# Fitting a minibinder to glucokinase, swap by swap

We begin on the surface our binder covers: exposed strand edges, flanked by hydrophobic patches and a few charged side chains. It belongs to a gammaproteobacterial glucokinase, the enzyme that phosphorylates glucose.

Here is the target: MRFTVPEQGLGVAHLVHVDKRWVSLPGEGGHVDFAPNSEEEAIILEILRAEIGHVSAERVLSGPGLVNLYRAIVKADNRLPENLKPKDITERALADSCTDCRRALSLFCVIMGRFGGNLALNLGTFGGVFIAGGIVPRFLEFFKASGFRAAFEDKGRFKEYVHDIPVYLIVHDNPGLLGSGAHLRQTLGHIL

And here is our 63-residue starting binder: DDDDDDDDDEEDEERLRELFDENHIILLTPENLKDIREIAKQVQETAEKRKRRGSGDYLLIYI

Predicted structure:
């Protein structure tokens, strides 16, 4: 049962220069298939498919997605997961007090990089990739030290194609609950 | 407009190098977000010396 505000989840937008203005083209890129690229990620996909069916990118790249990753990691080891919230996972990972939580957060960053790089290849967004929202700022130093960038570039012979694409991490004190993604898209379209 | 009298180019490039060296991630805060046009311009100019591909468009991922 989902009782949280609907603005959560994974949003994707393409910012294009049209008629001398930056225009945000929305889409449902958060609902594409989760695309594994390692043995561990494939095992996670199989576990999640058995539990919830279609595993979209949002099902792993979101607050609830972090919980899904934690649960799948623990189940892959034939153990019973605790009933943790996203904040619990982040806090334990940062305190280094739960190996499973730290693994989940690490994989969250890797999958985010893989997803971002895939979209950059599809859309040719060589101006850059903005990452925003409320989740990543909770573990900013962890994210910066993570495998995010390596996974973003892990495109085989096209690594050099994405190598120089900058990633902008937006840290905002109060992003707003409703419409925060829409507000940010509008703001970026004006200030770029 | 060819307003290139900005003598802060070296300071901007140094600031950009510091941001970029942190695993190729540029941190935007409320303080510098309003300067994104200038930051993006300098980043693109540096990258163009290495490659000439891409549209210059942006992707936004909100999570």

The binder pairs two strands with the target's, with a helix and loops in between. Each candidate carries several binder swaps and is compared with the baseline, our best design so far. All structures and effects on binding are computed, not measured.

## H24R and L33F

Together, H24R and L33F are predicted to improve binding, and both enter the baseline. On the first strand, Arg24 adds a salt bridge to target Asp164, despite the like charge of Arg149 nearby. On the helix, Leu33 touches only target Ile191, whereas the larger Phe33 also reaches Ile170, His172 and Leu177. Either swap could explain the gain.

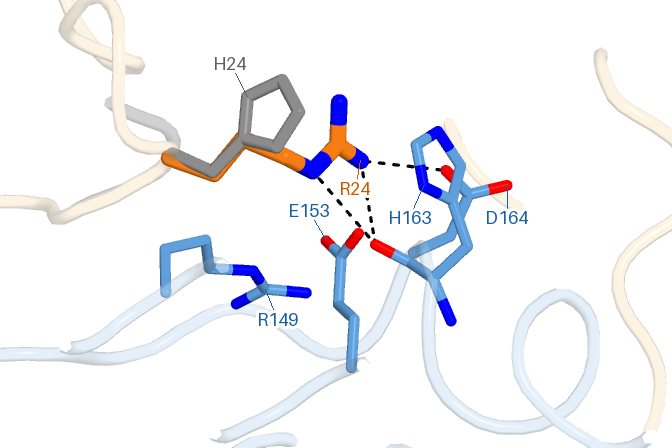
H24R beside target Arg149, His163 and Asp164, with the old side chain gray, the new one orange and target residues blue. In every panel, a dashed line is a polar contact in that particular model; a bond that most other predictions lack is treated as absent in the text.

## L27S, L28I, R37E and Y58N

With L27S, L28I, R37E and Y58N, predicted affinity decreases. Ser27 trades packing against target Leu140 and Leu169 for a hydrogen bond to Lys144, and Glu37 loses arginine's bonds to the target's terminal backbone. Ile28 and Asn58 keep most contacts, though asparagine offers less hydrophobic surface than tyrosine.

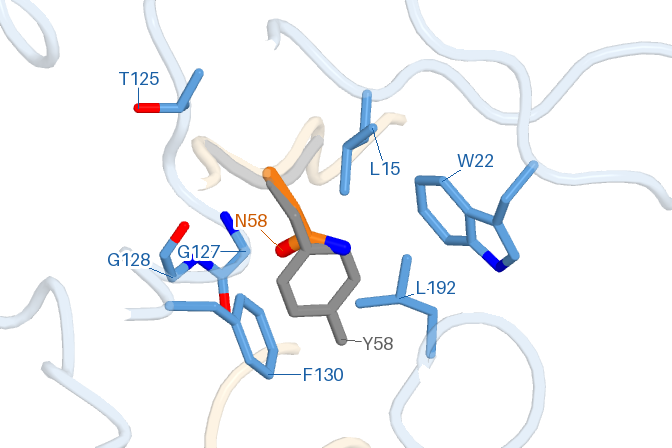
Y58N among target Leu15, Trp22 and Phe130.

## L28Q, R53K, S55I and D57N

The candidate carrying L28Q, R53K, S55I and D57N ranks far worse and cannot be placed reliably, so we reason from the baseline. There, Leu28 lies against target Phe130, Tyr168 and Ile170, probably poor company for polar glutamine. The loop swaps may also disturb hydrogen bonds to target Gly124 and His14.

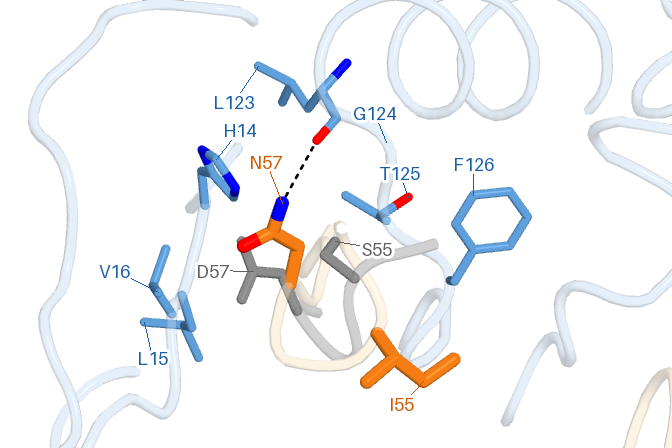
D57N and S55I near target His14, Val16 and Gly124.

## R24L, S55L and Y58W

R24L, S55L and Y58W are predicted to impair binding. Leu24 cannot form the salt bridge to target Asp164, and Leu55 loses serine's hydrogen bonds to target Gly124 and Phe126. Trp58 keeps tyrosine's partners, so the lost polar contacts offer the readier explanation.

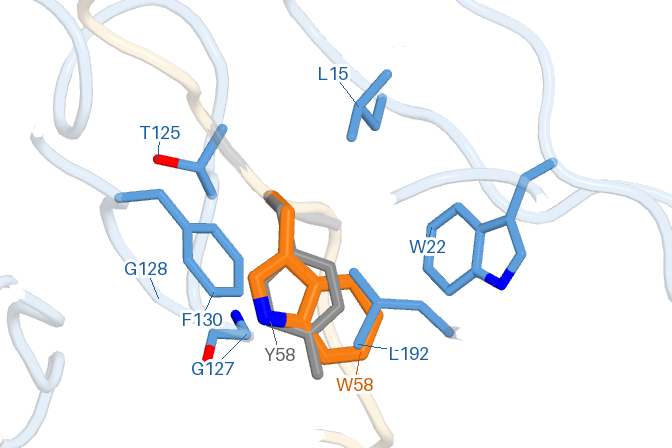
Y58W beside target Leu15, Trp22 and Leu192.

## I26L, P30E, D57R and I63V

Combining I26L, P30E, D57R and I63V is predicted to be beneficial, and we carry all four forward. Leu26 and Glu30 retain their predecessors' contacts. Arg57 exchanges a hydrogen bond to target His14 for one to the Leu123 backbone. At the binder's tip, Val63 leaves target Leu61, Ser62 and Phe108 and meets Met112. These trades do not clearly explain the gain.

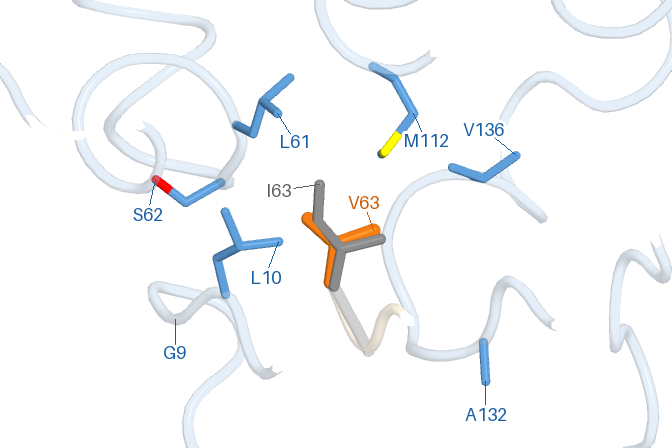
I63V with target Leu10, Leu61, Ser62 and Met112.

## F33L, I36Y, V43P and Y58L

Predicted affinity drops sharply with F33L, I36Y, V43P and Y58L. Along the helix, Leu33 loses target His172, Leu177 and Ile191, Tyr36 keeps only target Tyr168, and Pro43 releases target Pro166. Proline lacks the amide hydrogen a helix needs, so it may distort this whole face. Leu58 keeps most of tyrosine's neighbors.

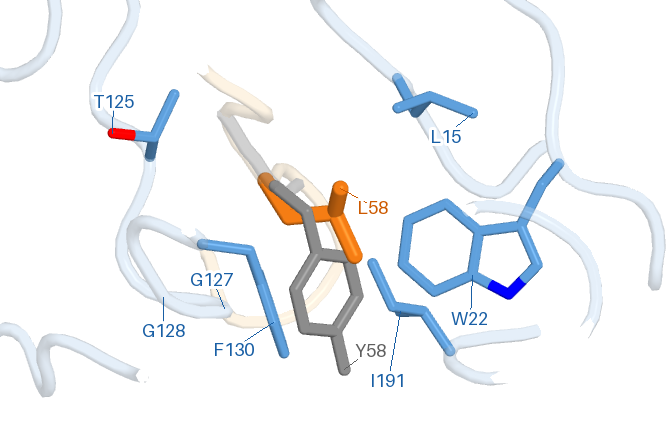
Y58L next to target Leu15, Trp22 and Phe130.

## L28Q, I36F and Y62L

Next come L28Q, I36F and Y62L, predicted to be strongly deleterious. No trustworthy complex emerges. Glutamine again replaces the hydrophobic Leu28, Phe36 may crowd target Phe130 and Tyr168, and Leu62 lacks the hydroxyl that tyrosine offers the target backbone around Gly179.

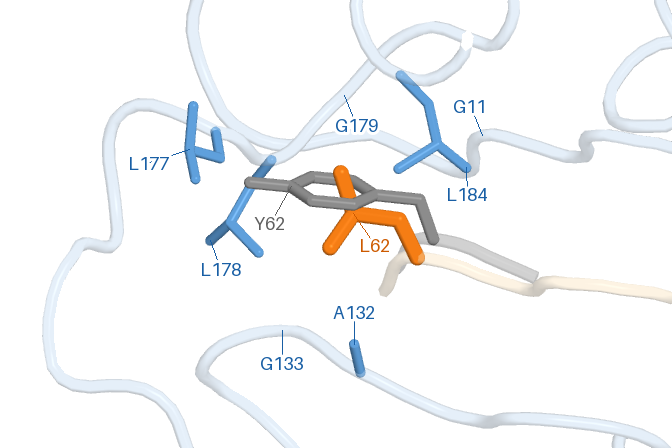
Y62L near target Ala132, Leu178 and Gly179.

## N23D and I61Y

With just N23D and I61Y, the candidate is predicted to bind far worse, and its placement is uncertain. Baseline Ile61 fits against target Phe115 and Val129, where tyrosine may be too bulky. But Asn23 bonds to the backbone of target Lys144, so that swap could matter too.

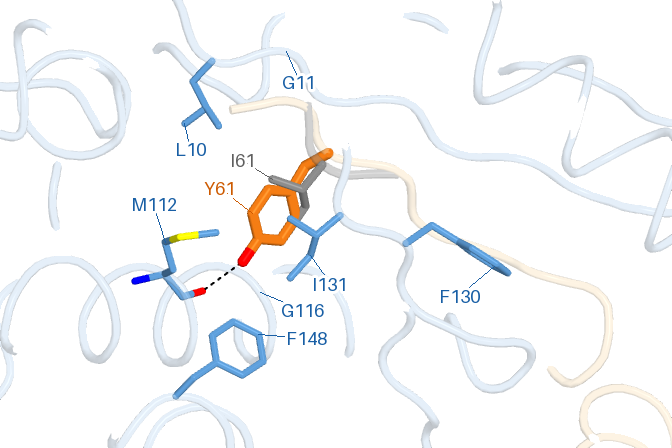
I61Y among target Met112, Gly116 and Ile131.

## A40G, R57G and L59H

Predicted affinity increases with A40G, R57G and L59H, giving us a new baseline. On the second strand, His59 preserves much of leucine's packing and adds hydrogen bonds to target His14, Thr125 and the Leu119 backbone. A polar ring plausibly suits this partly polar pocket. Gly57 sheds side-chain contacts but pairs with target Gly128 as well as Gly127, while Gly40 makes no lasting contact. We cannot divide the credit.

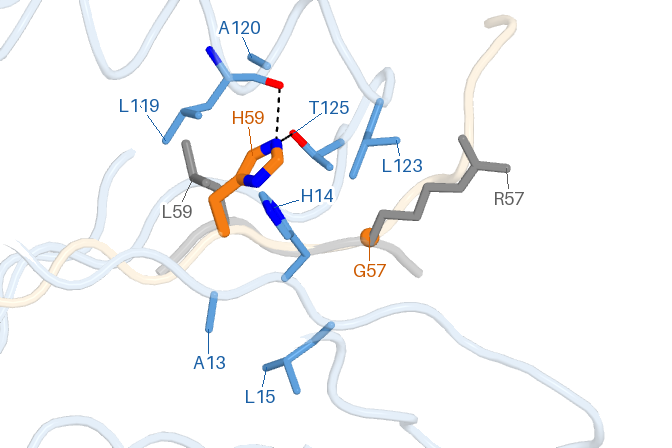
L59H and R57G beside target His14, Leu119 and Thr125.

## E30S, G54M, G57V and L60I

The set E30S, G54M, G57V and L60I ranks worse. Val57 loses the backbone bond to target Gly128, Ile60 trades target Leu184 for Leu15, and Met54 finds no stable partner. Replacing both glycines may strain the loop, outweighing Ser30's new hydrogen bond to target Asp173.

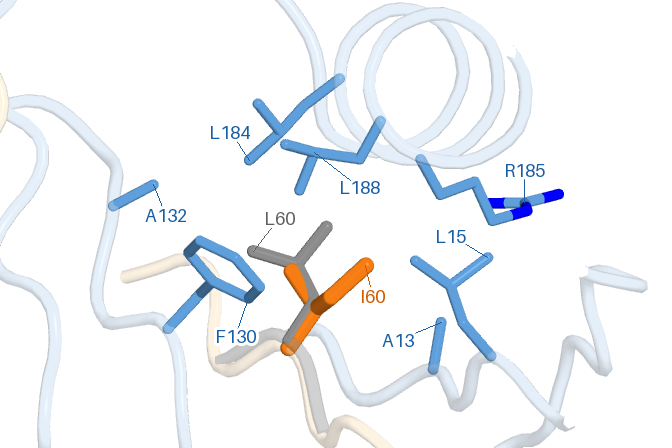
L60I with target Leu15, Phe130 and Leu184.

## L28M, R37Q, G54L and H59Q

L28M, R37Q, G54L and H59Q are predicted to impair binding severely. Without a dependable structure, we can only suspect that flexible Gln59 fails to reproduce histidine's bonds to target His14 and Thr125, or that Met28 fits less snugly against target Phe130.

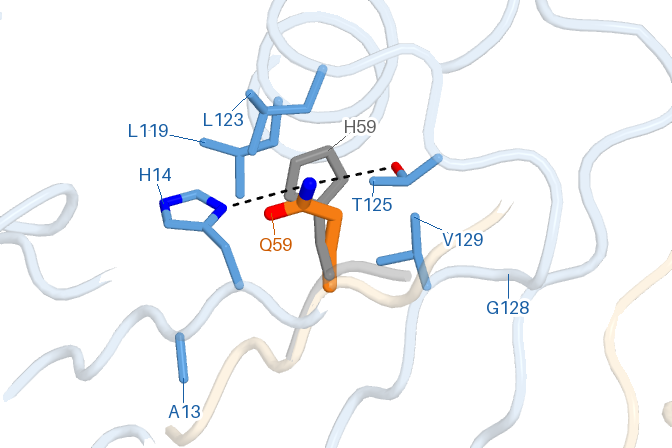
H59Q among target His14, Leu119 and Thr125.

## R24V, G56N, Y58F and I61V

Introduce R24V, G56N, Y58F and I61V, and the candidate ranks far worse. Val24 forfeits arginine's salt bridge, which in this baseline is to target Glu153. The shorter Val61 keeps its backbone pairing but loses target Met112, Phe115, Leu119 and Val129, probably leaving a cavity. Phe58 stays against most of tyrosine's partners, and Asn56 shifts from target Gly124 to His17.

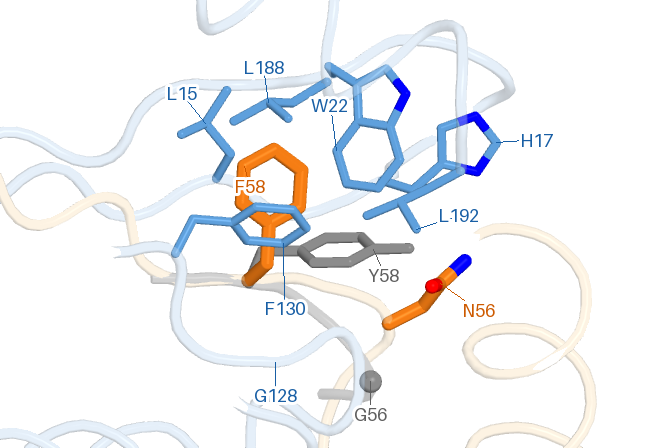
Y58F and G56N near target His17, Trp22 and Phe130.

## L27V, R50L and Y58M

A large decrease in predicted affinity follows L27V, R50L and Y58M. On the helix, Leu50 replaces a salt bridge to target Asp164 with packing against Phe126. Met58 loses target Gly128 and Tyr168, while Val27 keeps leucine's partners. The missing charge or the missing ring could be responsible.

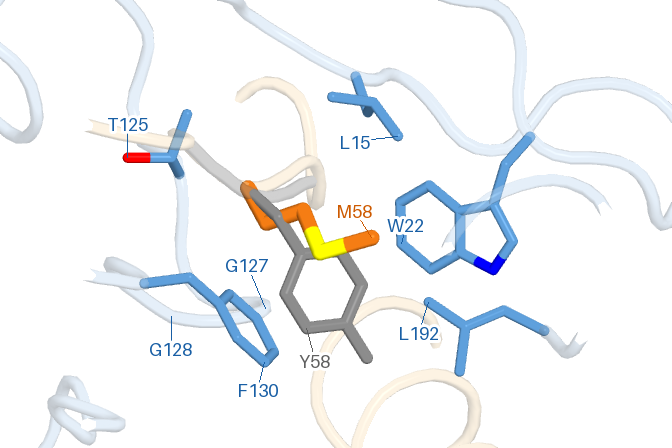
Y58M beside target Trp22, Gly128 and Phe130.

## R24K, I25H, G54V and G57D

The combination of R24K, I25H, G54V and G57D is predicted to bind far worse, with no convincing docked arrangement. His25 brings polarity where isoleucine meets target Phe148 and Leu169, Lys24 may not match arginine's hydrogen bonding, and the loop again loses flexible glycines.

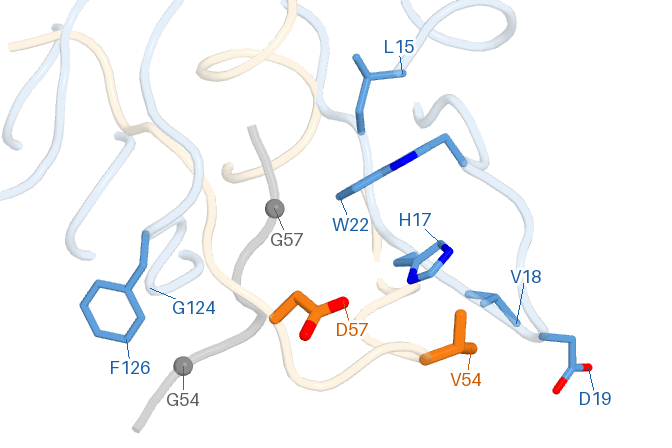
G57D and G54V, laid onto the baseline's pose, near target His17, Gly124 and Phe126.

## L27F, I36L and Y58R

Taken together, L27F, I36L and Y58R are predicted to be highly deleterious. The pose is unresolved, but Arg58 would put a charge where tyrosine lies against target Leu15, Trp22 and Phe130. The other swaps reshape side chains already packed against hydrophobic patches.

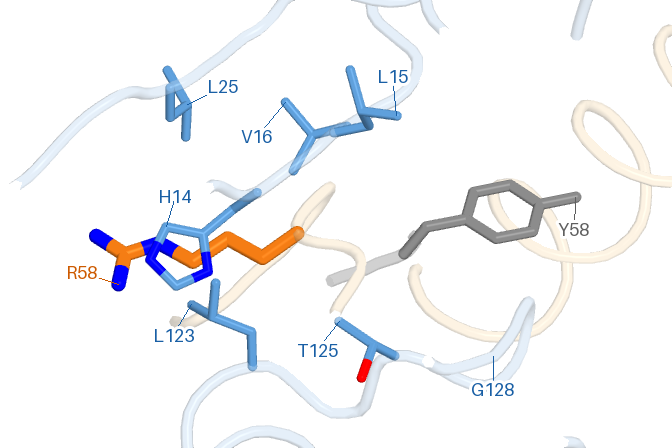
Y58R, overlaid on the baseline's pose, with target His14, Leu15 and Val16.

## R24E, I36E, G56W and Y58F

With R24E, I36E, G56W and Y58F, the candidate ranks far worse, and its contacts cannot be trusted. Glu24 may repel target Glu153, Glu36 would face the hydrophobic patch around target Phe130, and Trp56 may crowd the loop. Phe58 removes only a hydroxyl.

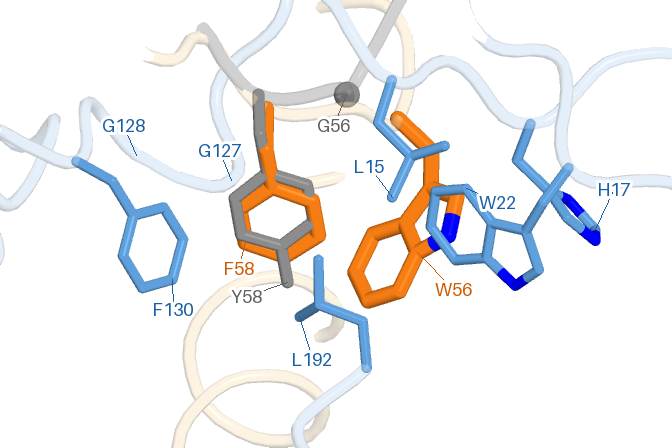
Y58F and G56W beside target Leu15, His17 and Trp22.

## H24R, I26L, P30E, L33F, A40G, D57G, L59H and I63V together

Our best design is the baseline established by A40G, R57G and L59H. It ranks far better than the start, and its interface is predicted with confidence.

Its sequence is: DDDDDDDDDEEDEERLRELFDENRILLLTEENFKDIREIGKQVQETAEKRKRRGSGGYHLIYV

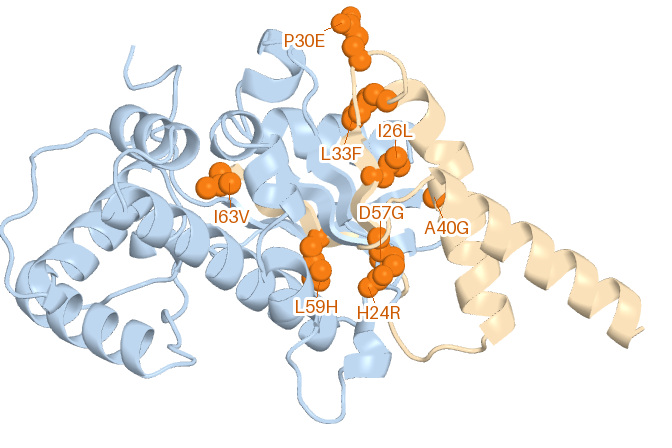
The whole final complex, with the target pale blue, the binder pale orange and side chains that differ from the start as orange spheres.

So what does this target want? Our swaps come in groups, so each preference is an inference. The predictions favor two backbone-paired binder strands with fitted hydrophobic side chains: Ile25 through Leu28 on the first, and Leu60, Ile61 and Val63 on the second. They also favor tyrosines at 58 and 62, a hydrogen-bonding histidine at 59, and a hydrophobic helix face of Phe33, Ile36 and Val43.

Around that core, the favored binder keeps arginines at 24, 37 and 50 for salt bridges and hydrogen bonds, and a glycine-rich loop before the second strand. The predictions argue against polar or charged residues on the hydrophobic patches, proline in the helix, bulk in place of the loop glycines, and either enlarging or shrinking Ile61.